# Substitutions in a minibinder against a DUF4258 protein

The target is a DUF4258 domain-containing protein from Gemmataceae.

Target sequence: MAQFLWIDWNQAKLAMHHLSTDEVEFAWEHRRDVAEWDEPEPGVESYGRVPNGRWVKIIWRHNGLGDEDLVFVITAYHVPVPPGRINH

Starting binder: NEIKKLIKIVEKMEKEAEKEQEKIVAKFDEFDFDGAGSPSFESIEKELYEVEIADDRLYRLLVKLRKLLQ

Predicted starting complex, target first:
């Protein structure tokens, strides 16, 4: 079970997209990672479903503000069915 | 002193980036996944991506600057 770093900045991002932290944590725990990069800044692109079944894209990174194994969600938002790797 | 002044400048820039994001996010609210003549979802994503990256960089800079005051 992962620990998440939620601060005003990333909570505002979720609120902008009408998502709660609980919804995003659920989608993250059941996610599929589709891309990872170090440039220009570290990030992981993942897709998961929130409890109501809608797909969300999650952009996140490890070690956001210092602690090991913390998940820092940069942003998340609802998407259509993701391309390619997920047929359902 | 000088670090505090820089923090205020970067905070203002970050807030402006947030306002720009709100405008783009409103396009997601209008998006009809069934295709009602709006711009493609990918074009809205690309527009949002540019601003979100800039905002993330500003925020990460704020974190570093605030650590210097500790």
């Amino acid at each position: 079970m992962a620990q998440f770093l939620w601060i005003d900045w990333n909570q505002a991002k979720l609120a902008m997209h009408h998502l709660s932290t609980d919804e995003v944590e659920f989608a993250w725990e059941h996610r599929r990672d589709v891309a990872e990069w170090d440039e220009p800044e570290p990030g992981v692109e993942s897709y998961g479903r929130v409890p109501n079944g809608r797909w969300v894209k999650i952009i996140w990174r490890h070690n956001g503000l210092g602690d090991e194994d913390l998940v820092f969600v940069i942003t998340a938002y609802h998407v259509p069915v993701p391309p390619g790797r997920i047929n359902h | 002193n000088e670090i505090k002044k820089l923090i205020k400048i970067v905070e203002k820039m970050e807030k402006e980036a947030e306002k720009e994001q709100e405008k783009i996010v409103a396009k997601f609210d209008e998006f009809d996944f069934d295709g009602a003549g709006s711009p493609s979802f990918e074009s809205i994503e690309k527009e949002l991506y540019e601003v979100e990256i800039a905002d993330d960089r500003l925020y990460r800079l704020l974190v570093k600057l605030r650590k210097l005051l500790q």

All structures and effects on binding described here come from computation, with none measured by experiment.

## 1. D55Q/R60E

D55Q/R60E scores below the starting design. In the binder's second helix, D55 hydrogen-bonds to target W9 and forms a salt bridge with target K13, while R60 pairs with target E41. The variant has no reliable pose. Removing one charge and reversing the other could undo both pairs, but their effects cannot be separated.

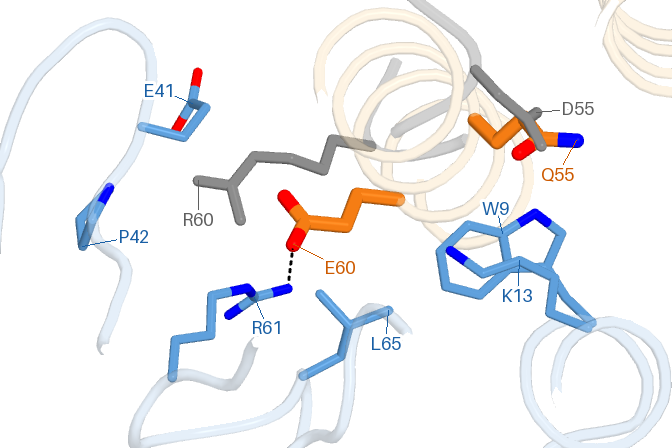
D55Q/R60E near target W9, K13, E41 and R61, with old side chains gray, new ones orange and target residues blue. In every panel, a dashed line is a polar contact in that particular model; some don't hold up in repeat predictions, and the text doesn't count them.

## 2. Y59H

Predicted binding is essentially unchanged by Y59H. Binder Y59, in the second helix, packs against target I7 and W9. The smaller histidine keeps only W9, apparently at little cost. The starting sequence remains the working design.

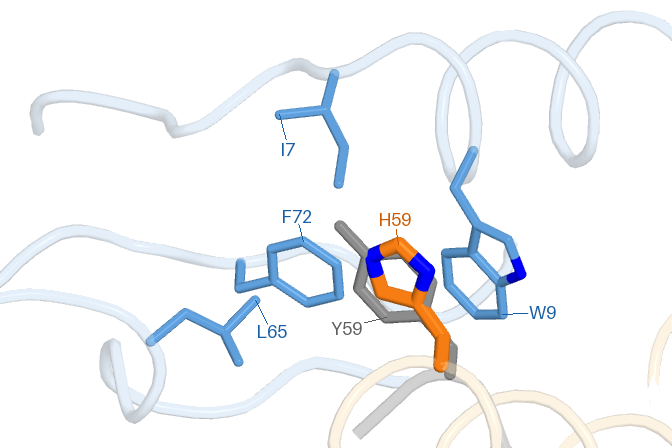
Y59H beside target I7, W9, L65 and F72.

## 3. E52F/Y59R

E52F/Y59R comes out behind in the prediction. Binder E52, midway along the second helix, hydrogen-bonds to target T75, which phenylalanine's side chain cannot do. Arginine puts a charge where binder Y59 meets target I7 and W9. Either could be harmful, and the modelled placement is too uncertain to show new contacts.

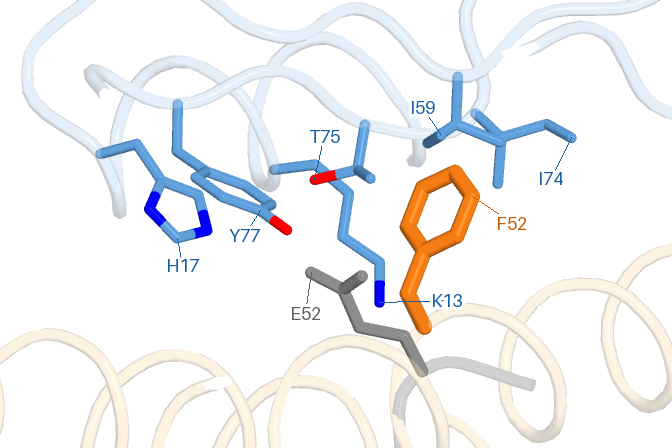
E52F overlaid on the working design's pose, near target K13, H17 and T75.

## 4. V25H/E45W

With V25H/E45W, predicted binding is reduced. V25, in the binder's first helix, packs against target M16 and H17. E45, in the second, forms a salt bridge with target K57 and a hydrogen bond with target Y77. No dependable pose emerges; added bulk at either site or the missing charge may be responsible.

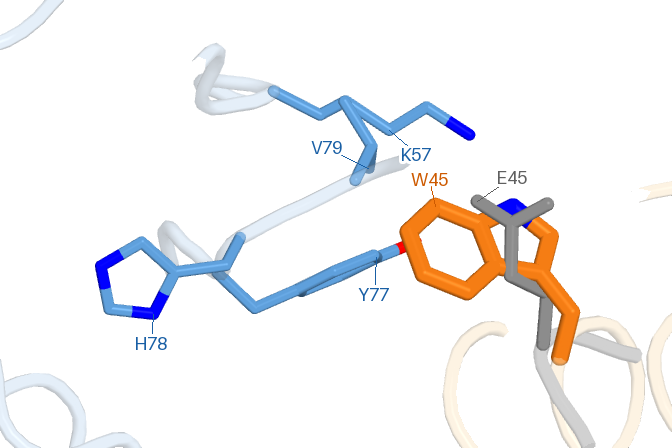
E45W overlaid on the working design's pose, near target K57 and Y77.

## 5. Y59F

Y59F scores far above the working design and replaces it. Phenylalanine keeps the packing against target I7 and W9 and also reaches target L65. This greasy patch probably prefers a ring without the polar atoms of tyrosine or histidine. Elsewhere, binder E52 gains a salt bridge with target K13, and binder L48 takes over from F28 against target H17.

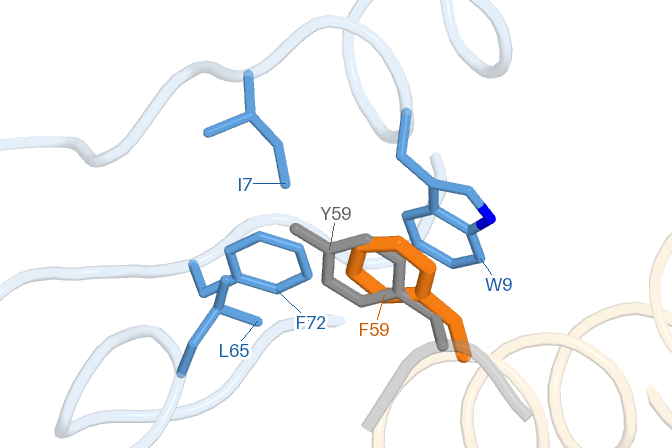
Y59F among target I7, W9, L65 and F72.

## 6. F28A/D56E

F28A/D56E comes out about level in the prediction and is not kept. Alanine gives up the packing of binder F28, in the first helix, against target Y77. In the second helix, E56 preserves the aspartate's salt bridge with target R61 and its packing on target W9 and I74. The F28 ring seems dispensable, unless the two changes offset each other.

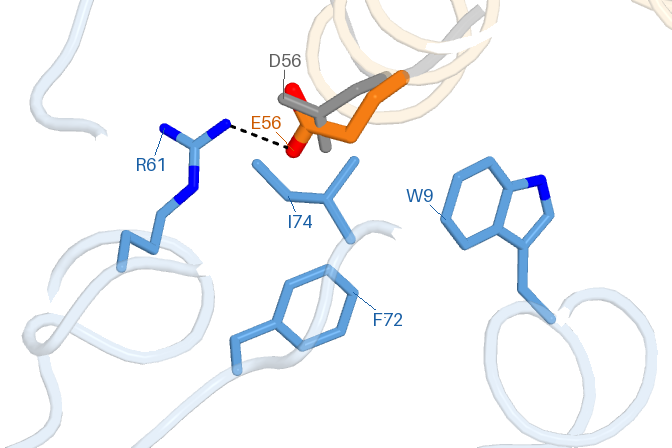
D56E near target W9, R61 and I74.

## 7. K27A

K27A leaves predicted binding about the same, and the working design stands. Neither residue at this first-helix position makes a lasting target contact. The bridge from binder E52 to target K13 disappears, suggesting that it alone contributes little here.

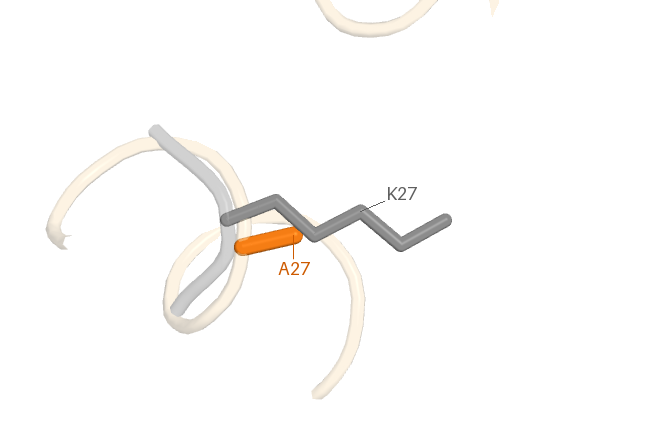
K27A, with no target residue close enough to draw.

## 8. I53V

The I53V variant scores below the working design. Binder I53, in the second helix, only grazes target W37 and I59, and the shorter valine brushes target P40 instead. Binder E52 again loses its bridge to target K13, but that also happened with K27A, so the contacts do not readily explain the decline.

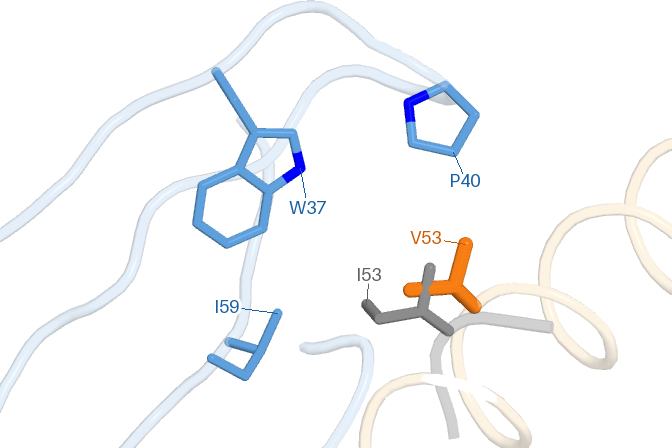
I53V near target W37, P40 and I59.

## 9. V25T/E45Q

Predicted binding is reduced for V25T/E45Q. Binder T25 keeps valine's contact with target M16 and adds H17. Binder Q45 still packs on target Y77 but loses the hydrogen bond to it and the salt bridge with target K57. Those losses are a plausible cause, although packing also thins at binder F33 and D56.

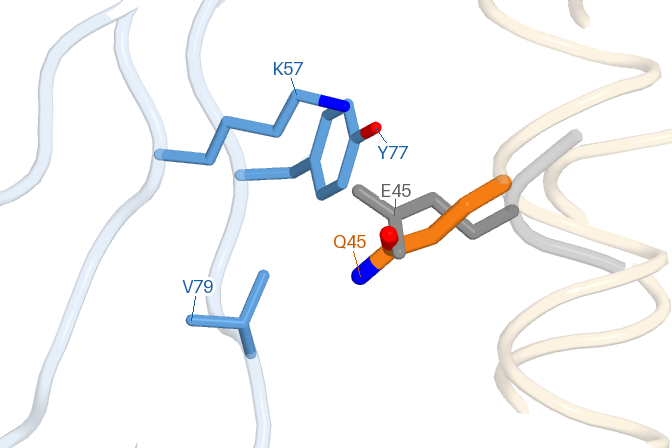
E45Q beside target K57, Y77 and V79.

## 10. E14P/E22D

E14P/E22D falls behind in the prediction. In the binder's first helix, E14 loses its hydrogen bond to target W9, and position 22 its faint touch on target M16. Binder Q21 also stops hydrogen-bonding to target K13. Proline lacks a backbone NH and may distort the helix.

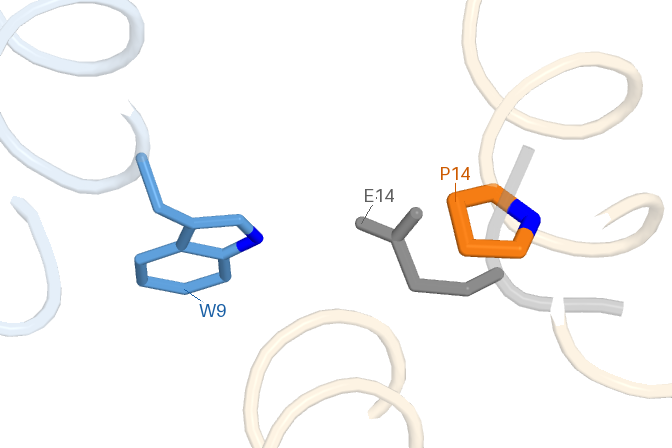
E14P near target W9.

## 11. E45V/E52Q

E45V/E52Q scores far below the working design. There, binder E45 pairs with target K57, while E52 pairs with target K13 and hydrogen-bonds to target H17 and T75. The variant cannot be placed with confidence, perhaps because both acids facing these lysines are gone.

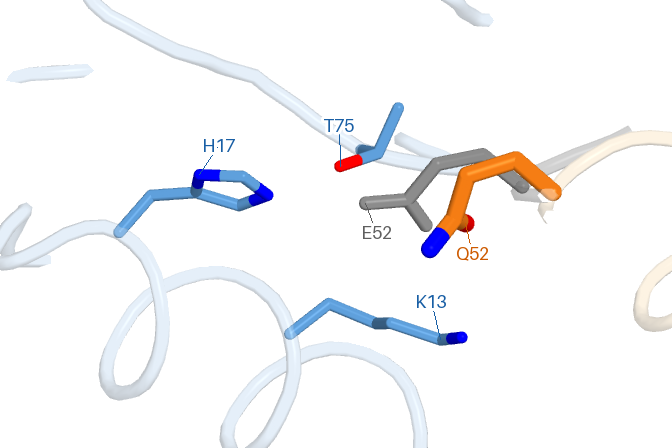
E52Q overlaid on the working design's pose, near target K13, H17 and T75.

## 12. E45I/R60Y

Predicted binding is greatly reduced by E45I/R60Y. Neither new side chain is charged, so the salt bridges from binder E45 to target K57 and from binder R60 to target E41 cannot form. The pose is uncertain, and either loss could contribute.

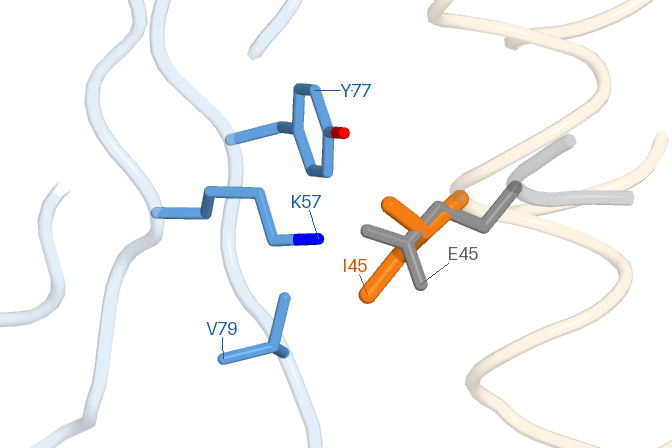
E45I overlaid on the working design's pose, near target K57 and Y77.

## 13. D29L/E52R

D29L/E52R comes out far behind in the prediction. Leucine cannot reproduce the hydrogen bond from D29, in the binder's first helix, to target H18. Arginine at 52 puts a positive charge where glutamate paired with target K13. Repulsion is plausible, though there is no trustworthy pose to check.

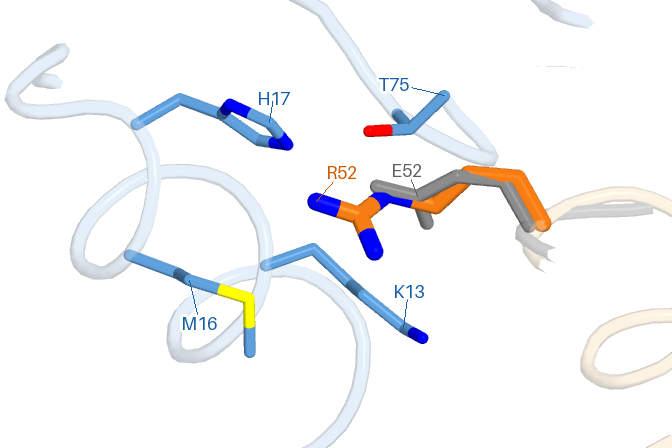
E52R overlaid on the working design's pose, near target K13, H17 and T75.

## 14. F33W/E52D

Predicted binding is improved with F33W/E52D, which becomes the working design. In the binder's loop, W33 covers target H78, V79 and P80 as phenylalanine did, possibly more fully with its larger ring. Binder D52 loses glutamate's polar contacts and only skims target T75, while binder E18 picks up target K13 and M16. Binder D29 loses its bond to target H18. Neither substitution can be credited alone.

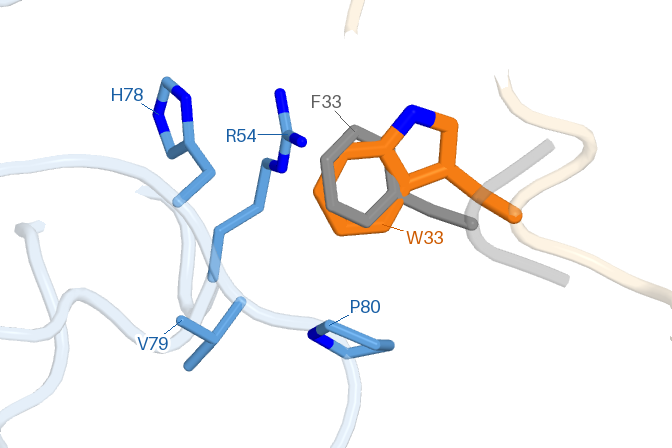
F33W against target H78, V79 and P80.

## 15. D55L/D56Y

D55L/D56Y scores above the working design and is carried forward. Binder L55 gives up the salt bridge with target K13 and lies only lightly against it and W9. Binder Y56 trades a salt bridge with target R61 for a hydrogen bond and packs on target W9, F72 and I74. That aromatic packing may outweigh the lost charges. Binder D29 regains target H18, while binder E14 and E18 lose their contacts.

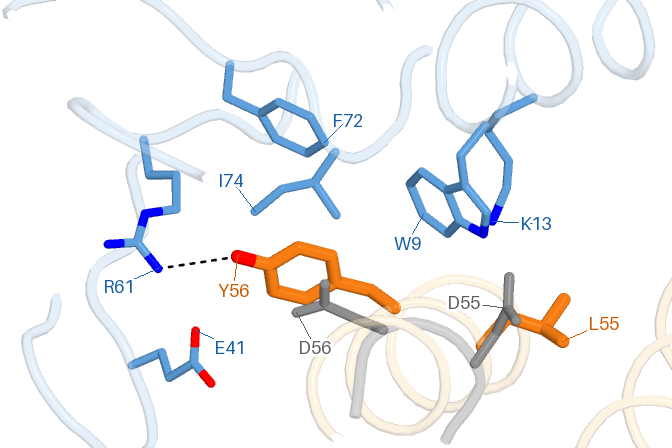
D55L/D56Y near target W9, K13, R61, F72 and I74.

## 16. F28Y/E45D

With F28Y/E45D, the design comes out behind in the prediction. Binder Y28 moves from target Y77 to H78, hydrogen-bonding to its backbone. Binder D45 keeps the links to target K57 and Y77 and adds a backbone hydrogen bond. These contacts do not explain the drop, though farther away binder R60 and K64 lose contacts with target E41.

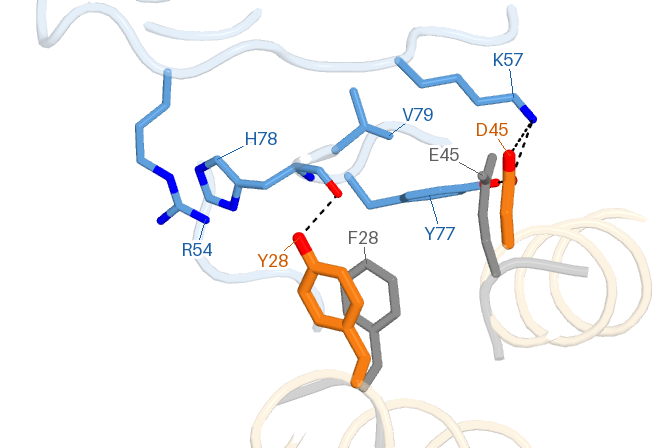
F28Y/E45D near target K57, Y77 and H78.

## 17. D52Q/L55M

D52Q/L55M scores far below the working design. In that design, binder D52 now forms a salt bridge with target K13 and hydrogen-bonds to target H17 and T75. Glutamine keeps the hydrogen bonds but loses K13. Binder M55 is as marginal a contact as leucine. The lost charge is the likelier cause, perhaps because D55 no longer offers K13 another partner.

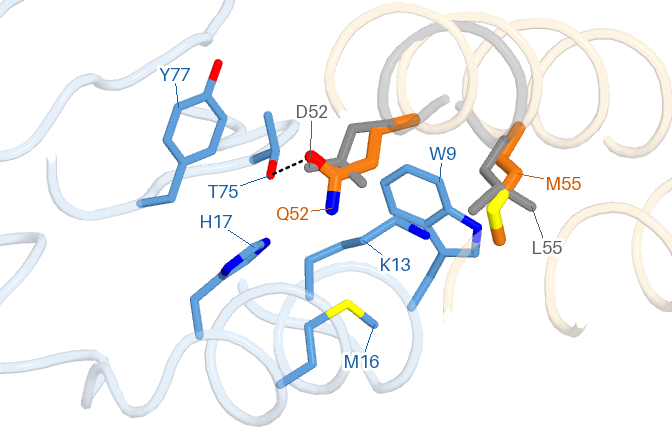
D52Q/L55M near target W9, K13, H17 and T75.

## 18. E45I

For E45I alone, predicted binding is sharply reduced. Isoleucine still packs on target Y77 but can neither hydrogen-bond to it nor pair with target K57. Binder F28, F41 and R60 also lose packing. This isolated change suggests that the glutamate's polar contacts anchor the wider interface.

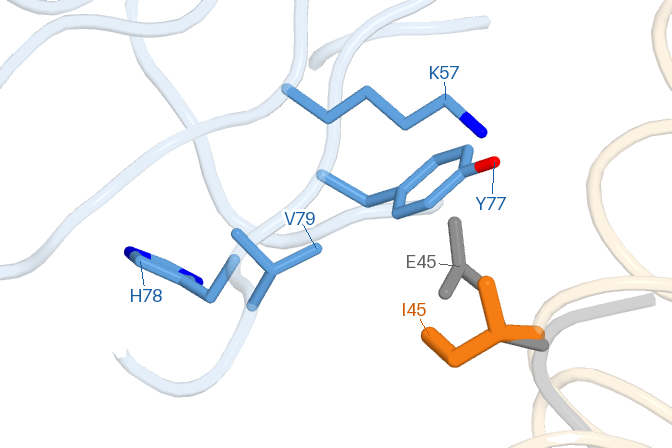
E45I beside target K57, Y77 and V79.

## What this target wants

The best design, from variant 15, carries F33W/E52D/D55L/D56Y/Y59F. It scores far above the start and has a confidently predicted interface.

Final binder: NEIKKLIKIVEKMEKEAEKEQEKIVAKFDEFDWDGAGSPSFESIEKELYEVDIALYRLFRLLVKLRKLLQ

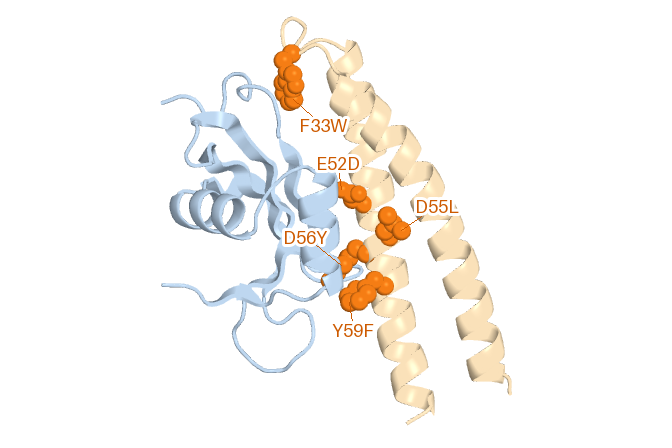
The final complex, with the target pale blue, the binder pale orange and side chains that differ from the start as orange spheres.

The predictions favor a second helix that combines acids with aromatic rings. Binder position 45 is best served by glutamate, engaging target K57 and Y77. Position 52 favors an acid facing target K13, H17 and T75, although it was only changed alongside other positions. Phenylalanine at 59, against target I7 and W9, gives the clearest single gain. Tyrosine at 56, introduced with L55, suits the patch of target W9, F72 and I74.

Around this core, the favored design has a large aromatic at binder position 33 over target H78, V79 and P80, a small hydrophobe at 25 on target M16, and R60 paired with target E41.

The predictions argue against removing the charge at binder position 45 or shortening I53. From paired substitutions, they more tentatively disfavor a neutral or positive residue at 52, replacing R60, and proline within the first helix.